# Fitting a minibinder to a DUF6471 domain-containing protein

The binder covers a mostly helical, largely hydrophobic surface on a DUF6471 domain-containing protein from Corallincola. It is a 91-residue minibinder that meets this surface with its second and third helices.

Target sequence: MTTDTPPAFDSVIKRLVRTMMAQSGMTYAELSKQLYLQFGTTQLDNNLRSKVNKGKMSADLFIQILSVCKFSVSPEIVKQVIEATQSQ

Starting binder: SDEIEELEEELEDIMEELKSSGSPSLRELIKFFRRLWRLLKRLFDVLKKIRKKKKGGDDEDEEVIEIIIEIIIRIFSIIQKLAQKVLEQKQ

Structure prediction before any mutation:
Amino acid sequence: MTTDTPPAFDSVIKRLVRTMMAQSGMTYAELSKQLYLQFGTTQLDNNLRSKVNKGKMSADLFIQILSVCKFSVSPEIVKQVIEATQSQ
Amino acid sequence: SDEIEELEEELEDIMEELKSSGSPSLRELIKFFRRLWRLLKRLFDVLKKIRKKKKGGDDEDEEVIEIIIEIIIRIFSIIQKLAQKVLEQKQ
């Protein structure tokens, strides 16, 4: 019944990255800049937006985003994100 | 349930290897993270399978779901620590 919904993992990643960006005040343009400055990673802001919107990114990219945003991933946030994706 | 036990054992192996590594290089940190990333994907696949088959509201299924969620939370905690170490390596 849920063949049209994205995989749960992708939805969790999408929500986590959006939460990290919102709480750190990070735009996709600034995220692109910081990934380049801190890691030498070349990701245009439109590419980042697409990857985040789909929740489809490499492990390497995710850890770099987490590092750049300096976000604290609390158990409470993780549980809320998981529950939100499961209700769909 | 055997799959969950295998995943927990792999997580414990990763944690022991990380603990014994001392001062892992950036390359080693990324390798540990890639292993954790794969565990996460497998755990979400297991969670999806359990919820997909759920029609009767089985109490055992809910206990298993909570166990999986706890393991996922634990993995994200480790990932957070790895992300901090990755940032420290770049400074």
């Amino acid at each position: 019944m849920t063949t049209d919904t994205p995989p749960a993992f992708d939805s969790v990643i999408k929500r986590l990255v959006r939460t990290m960006m919102a709480q750190s005040g990070m735009t996709y343009a600034e995220l692109s800049k910081q990934l380049y400055l801190q890691f030498g990673t070349t990701q245009l802001d439109n590419n980042l937006r697409s990857k985040v919107n789909k929740g489809k990114m490499s492990a390497d990219l995710f850890i770099q985003i987490l590092s750049v945003c300096k976000f604290s991933v609390s158990p409470e946030i993780v549980k809320q994100v998981i529950e939100a994706t499961q209700s769909q | 349930s055997d799959e969950i036990e295998e995943l927990e054992e792999e997580l414990e192996d990763i944690m022991e290897e990380l603990k014994s590594s001392g001062s892992p290089s950036l390359r080693e940190l990324i390798k540990f993270f890639r292993r954790l990333w794969r565990l996460l994907k497998r755990l979400f696949d297991v969670l999806k399978k359990i919820r997909k088959k759920k029609k009767g509201g089985d109490d055992e299924d809910e206990e298993v779901i909570e166990i999986i969620i706890e393991i996922i939370i634990r993995i994200f905690s480790i990932i957070q620590k790895l992300a901090q170490k990755v940032l420290e390596q770049k400074q």

All structures and outcomes here are computed, so experiments might show something different. Residues belong to the binder unless marked as the target's.

## Glu66His/Lys90Val

In helix 3, Glu66 makes no lasting contact, while Lys90 rests against target Gln38 and Phe39. Is this variant a stronger binder?

Result: Yes, it is predicted to be stronger, and both mutations carry forward. Val90 keeps target Phe39, and His66 stays off the interface. Valine may suit that aromatic neighbour, though neither mutation is tested alone.

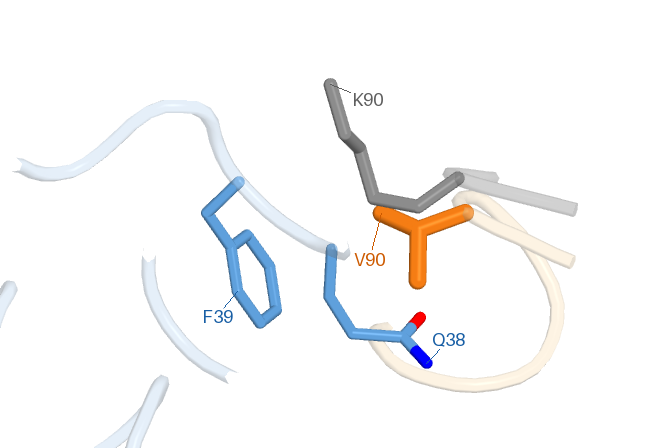
Lys90Val beside target Gln38 and Phe39, with the old side chain gray, the new one orange and target residues blue. In every panel, a dashed line is a polar contact in that particular model; a bond that most other predictions lack is treated as absent in the text.

## Phe44Val/Phe76Arg

Phe44 in helix 2 touches target Ala8, Phe9 and Val12; Phe76 in helix 3 touches target Val12, Leu16 and Val78. Is this variant stronger or weaker than the best design so far?

Result: Far weaker, by prediction. No reliable placement emerges, so contacts cannot explain it, but burying arginine among hydrophobic residues is plausibly costly.

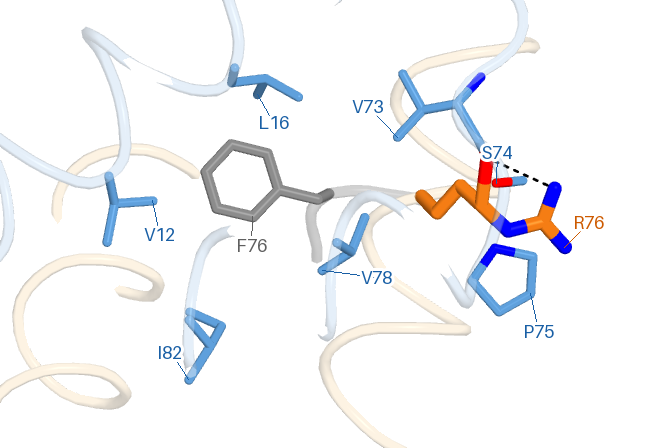
Phe76Arg with target Val12, Leu16 and Val78.

## Arg34Lys/Ile73Asp

Arg34 in helix 2 forms a salt bridge with target Asp60, and Ile73 in helix 3 meets target Pro75 and Lys79. Would you judge this binder better or worse?

Result: Much worse, as modelled. Lys34 preserves the bridge, while Asp73 retains only target Pro75. Suspicion falls on aspartate, a poor substitute for isoleucine's nonpolar surface.

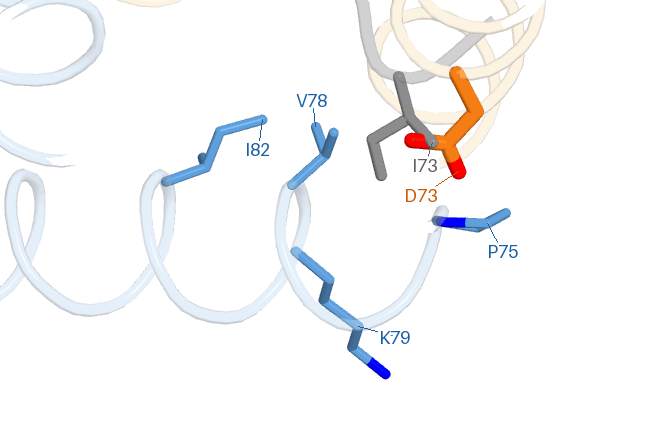
Ile73Asp with target Pro75, Val78 and Lys79.

## Phe33Tyr/Leu47Phe/Val86Ser

In helix 2, Phe33 contacts target Ala59, Phe62 and Ile63, and Leu47 contacts target Gln86. Val86 in helix 3 meets target Phe39. Do these mutations hurt binding?

Result: Yes, predicted binding falls sharply. Tyr33 hydrogen-bonds to the backbone of target Ala59 but leaves target Phe62; Phe47 keeps its partner, and Ser86 disengages. Lost hydrophobic packing may outweigh the new bond.

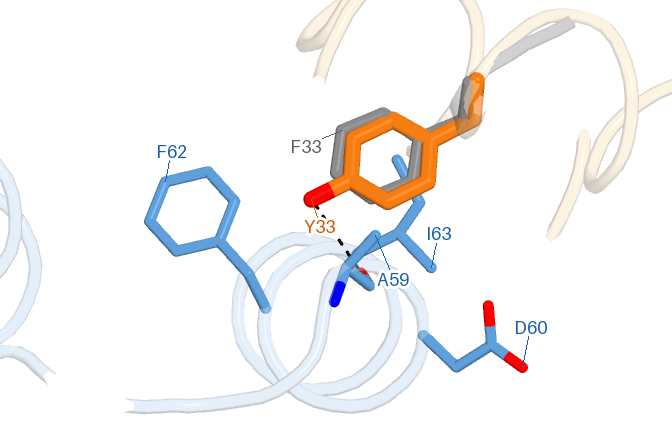
Phe33Tyr with target Ala59, Phe62 and Ile63.

## Phe44Tyr/Gln80Leu/Ala83Leu

Phe44 lies on target Ala8, Phe9 and Val12. In helix 3, Gln80 touches target Ser72 and hydrogen-bonds to the backbone of target Val73. Ala83 meets target Ile63 and Leu66, its backbone bonding to target Ser67. True or false: these mutations strengthen binding?

Result: False; modelled binding weakens. Tyr44 loses target Val12, and although both leucines find hydrophobic partners, both hydrogen bonds disappear. The added bulk may shift helix 3, whose end leaves target Phe39.

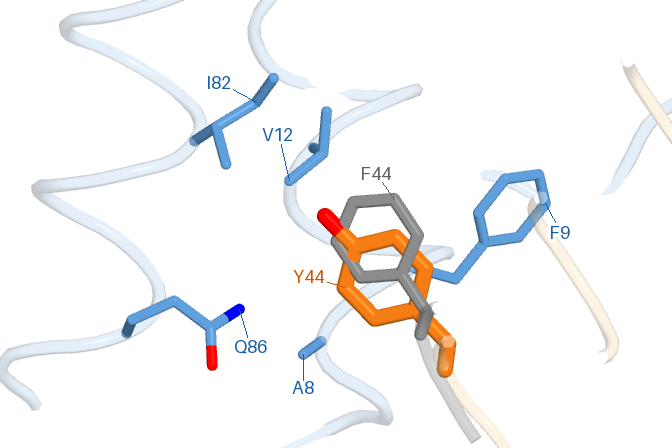
Phe44Tyr with target Ala8, Phe9 and Val12.

## Arg34Tyr/Phe44Tyr

Arg34 pairs with target Asp60, and Phe44 covers target Ala8, Phe9 and Val12. Can you say whether two tyrosines raise binding?

Result: They don't; they greatly lower predicted binding. Tyr44 keeps those neighbours, while Tyr34 trades the salt bridge for contact with target Ala59. The missing charge pair and a hydroxyl on a nonpolar patch could both contribute.

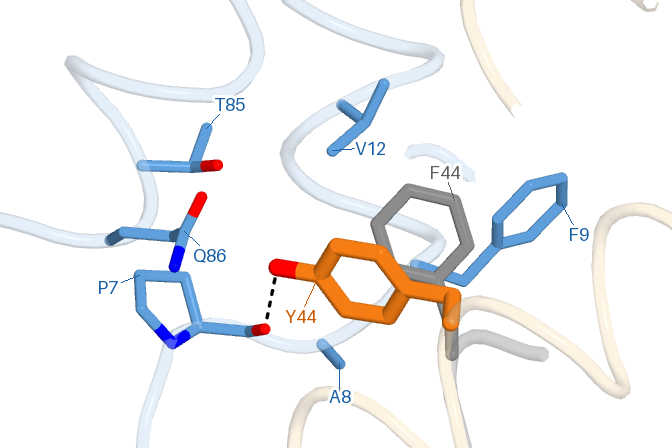
Phe44Tyr with target Ala8, Phe9, Val12 and Thr85.

## Arg51Asn/Gln80Lys

Arg51 in helix 2 hydrogen-bonds to the backbone of target Gln86, and Gln80 to that of target Val73. Is this variant a stronger binder?

Result: No, it is expected to bind about as well, and is not kept. Asn51 bonds to target Gln86, while Lys80 only grazes target Phe71. The Gln80 bond appears dispensable here.

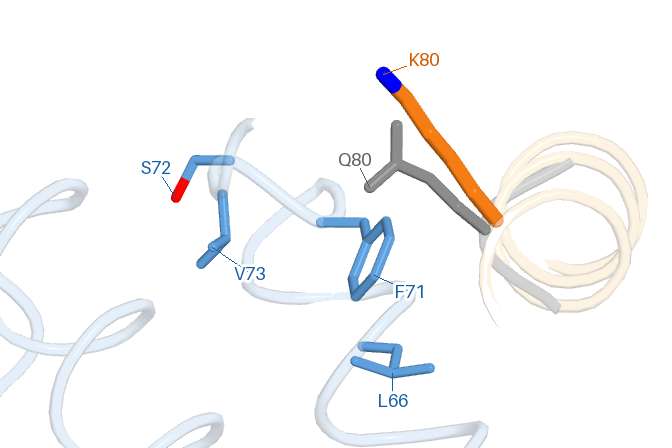
Gln80Lys with target Phe71, Ser72 and Val73.

## Leu40Glu/Phe44Gln

Leu40 and Phe44, a turn apart in helix 2, both lean on target Phe9. Which better describes this variant, stronger or weaker?

Result: Far weaker in the prediction. Both new residues still reach target Phe9, and Gln44 bonds to its backbone. That probably fails to repay the cost of stripping water from polar side chains.

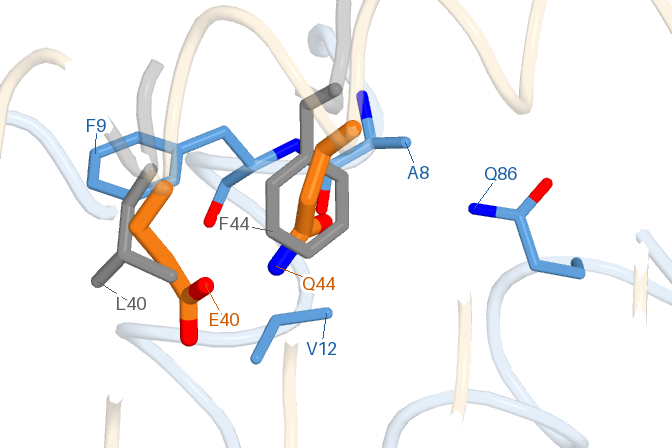
Leu40Glu/Phe44Gln with target Ala8, Phe9 and Val12.

## Trp37Met/Val86His

Trp37 in helix 2 spans target Phe9, Ile13, Ser58, Ala59 and Phe62, while Val86 touches target Phe39. Would you expect a better or a worse binder?

Result: A much worse one, as computed. Met37 loses target Ile13 and Ser58, while His86 adds contacts, including a hydrogen bond to target Ser67. Position 37 may need an aromatic ring, or histidine may crowd its site.

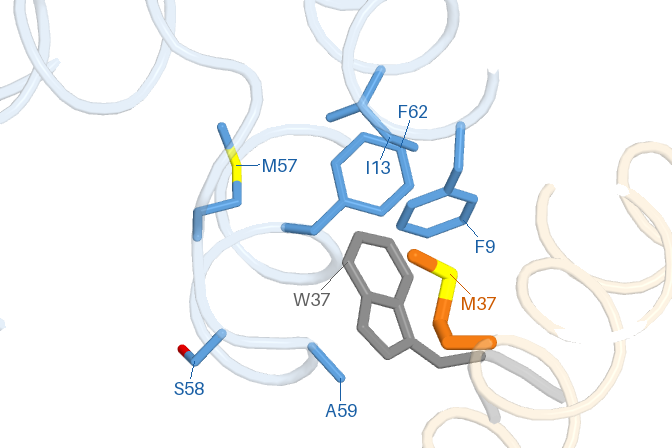
Trp37Met with target Phe9, Ile13 and Phe62.

## Trp37Phe/Leu40Phe/Phe44Val

Trp37, Leu40 and Phe44 surround target Phe9, which is Leu40's only partner. Does this reshuffle hurt binding?

Result: No, it helps predicted binding, and this becomes the best design so far. Phe37 keeps all of tryptophan's partners except target Ser58, Phe40 extends to target Val12 and Leu16, and Val44 holds target Ala8, Phe9 and Val12.

Together they seem to redistribute bulk while staying nonpolar. Valine's acceptance here also points toward Arg76 as the earlier problem in Phe44Val/Phe76Arg, though the surroundings differ.

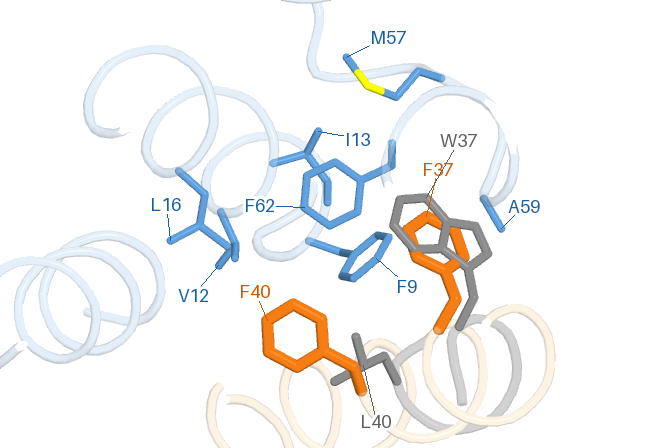
Trp37Phe/Leu40Phe with target Phe9, Val12, Leu16 and Phe62.

## Ser21Thr/Phe33Ala/Val46Ala

Ser21 in helix 1 and Val46 in helix 2 lack stable target contacts; Phe33 sits against target Ala59, Phe62 and Ile63. True or false: this variant binds more strongly?

Result: False; computed binding is essentially unchanged, and the variant is set aside. Ala33 touches only target Ile63. New contacts from Arg34 and Phe37 may compensate.

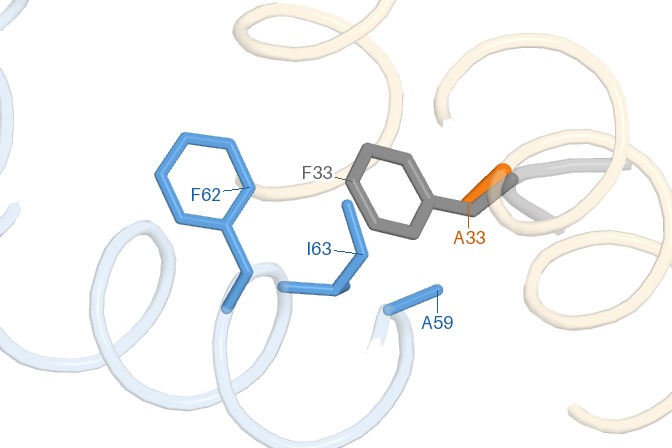
Phe33Ala with target Ala59, Phe62 and Ile63.

## Leu47Gln/Ile79Val/Val90Ile

Leu47 now meets target Thr85. In helix 3, Ile79 touches target Phe71, and Val90 target Gln38 and Phe39. Do these mutations raise binding?

Result: They don't; predicted binding drops. Ile90 keeps its partners, Gln47 moves to target Ile82, and Val79 leaves target Phe71. Looser packing, along with Arg51's lost hydrogen bonds to target Ile82 and Thr85, may be responsible.

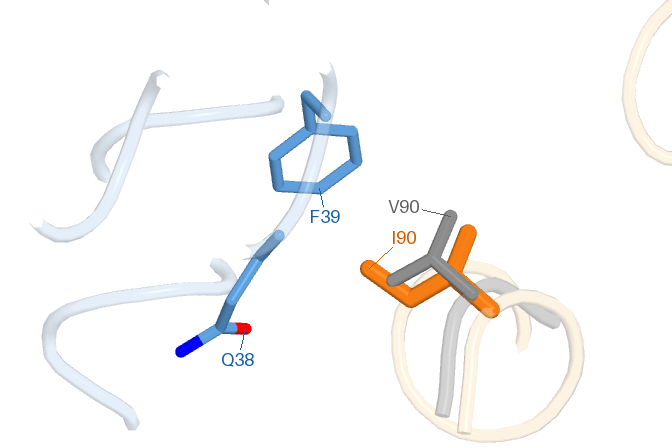
Val90Ile with target Gln38 and Phe39.

## Ile69Glu/Phe76Leu

Ile69 in helix 3 rests on target Ile82, while Phe76 nestles among target Leu16, Phe71, Val73, Ile77, Val78 and Val81. Is this variant stronger?

Result: No, it is modelled to bind about as well, and is not adopted. Glu69 still meets target Ile82, and Leu76 retains just target Val73 and Val78. A smaller hydrophobic residue apparently suffices at 76.

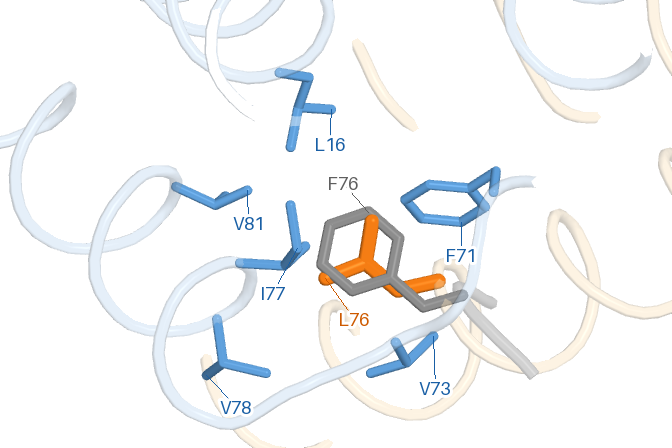
Phe76Leu with target Leu16, Phe71, Val73 and Val78.

## Ile30Tyr/Val44Gln/Ala83Phe

Ile30 in helix 2 brushes target Asp60 and Ile63. Val44 covers target Ala8, Phe9 and Val12, and Ala83 adjoins target Leu66 and Ser67. Stronger or weaker than the best design so far?

Result: Far weaker, by prediction. The binder has no dependable placement from which to read contacts. Crowding at 83 and polarity at 44 are plausible causes.

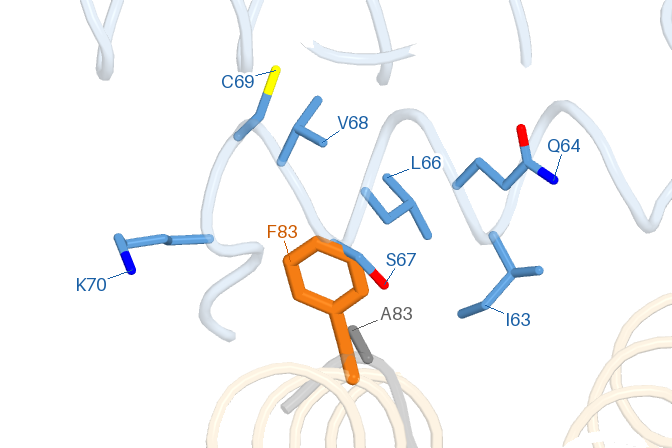
Ala83Phe, overlaid on the earlier design's pose, with target Ile63, Leu66 and Ser67.

## Leu47Gly/Ile69Glu

Leu47 contacts target Thr85, and Ile69 target Ile82. How would you assess this binder, better or worse?

Result: Worse, as modelled. Gly47 loses contact, Glu69 only skims target Ile82, and Arg51 loses its hydrogen bonds. Since Glu69 is tolerated alongside Leu76, the likelier cause is glycine, which removes packing and can loosen helices.

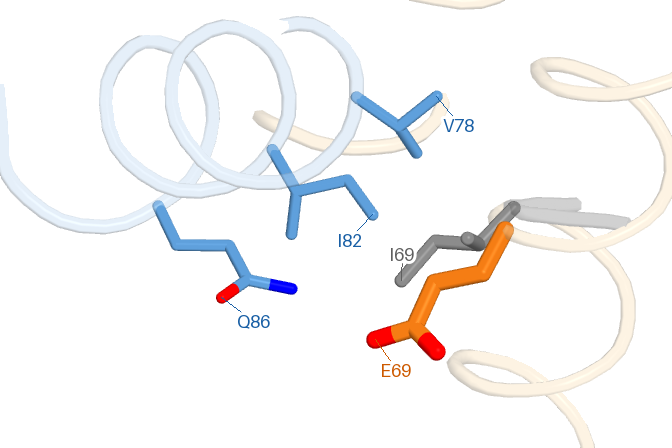
Ile69Glu with target Val78, Ile82 and Gln86.

## Phe33Leu/Ile72Val

Phe33 meets target Ala59, Phe62 and Ile63, while Ile72 in helix 3 just reaches target Val81. Do these mutations hurt binding?

Result: Yes, predicted binding suffers badly. Leu33 keeps only target Ile63, Val72 meets target Ile82, and Val44 loses target Val12. Given that alanine is tolerated at 33, the contacts do not explain so large a drop.

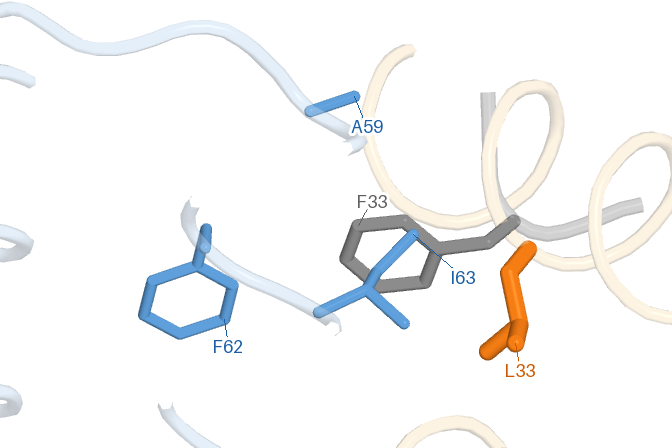
Phe33Leu with target Ala59, Phe62 and Ile63.

## Lys48Ala/Arg51Lys

Lys48 in helix 2 touches target Ala8 and Thr85 and hydrogen-bonds to the backbone of target Gln86. Arg51 bonds to target Thr85 and the backbone of target Ile82. Would you say these mutations raise binding?

Result: They don't; computed binding is flat, and neither is kept. Ala48 makes only glancing contact, and Lys51 lies against target Thr85 and Gln86. The lost bonds may be worth little because water competes for them.

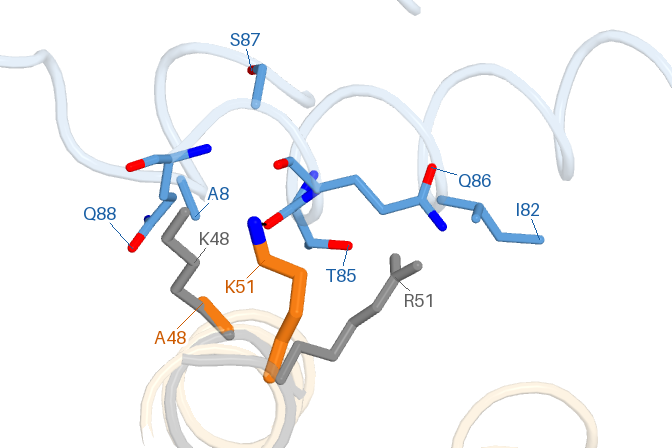
Lys48Ala/Arg51Lys with target Ala8, Ile82, Thr85 and Gln86.

## What this target wants

The best design overall combines Glu66His/Lys90Val with Trp37Phe/Leu40Phe/Phe44Val and is predicted to bind far better than the start.

Final binder: SDEIEELEEELEDIMEELKSSGSPSLRELIKFFRRLFRLFKRLVDVLKKIRKKKKGGDDEDEEVIHIIIEIIIRIFSIIQKLAQKVLEQVQ

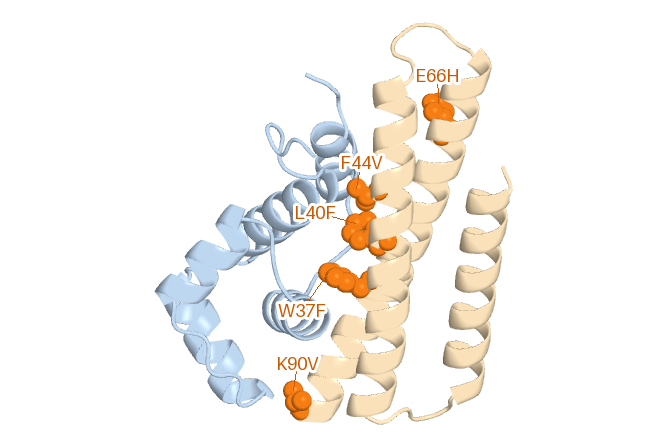
The final complex, with the target pale blue, the binder pale orange and side chains that differ from the start as orange spheres.

The predictions favor a nonpolar face on helix 2, with phenylalanines at 37 and 40 and valine at 44 around target Phe9. On either side, they favor keeping Arg34 paired with target Asp60 and Leu47 against target Thr85. Along helix 3, they favor hydrophobic residues at 73, 76 and 79, a small alanine at 83, and valines at 86 and 90 beside target Phe39.

Positions 48, 51 and 80 appear more forgiving, while 33 gives mixed evidence. Because the mutations come in groups, these preferences are inferences. The predictions argue against charged or polar groups on the hydrophobic patches, bulk at 83 and glycine at 47, and against trading nonpolar packing for an extra hydrogen bond.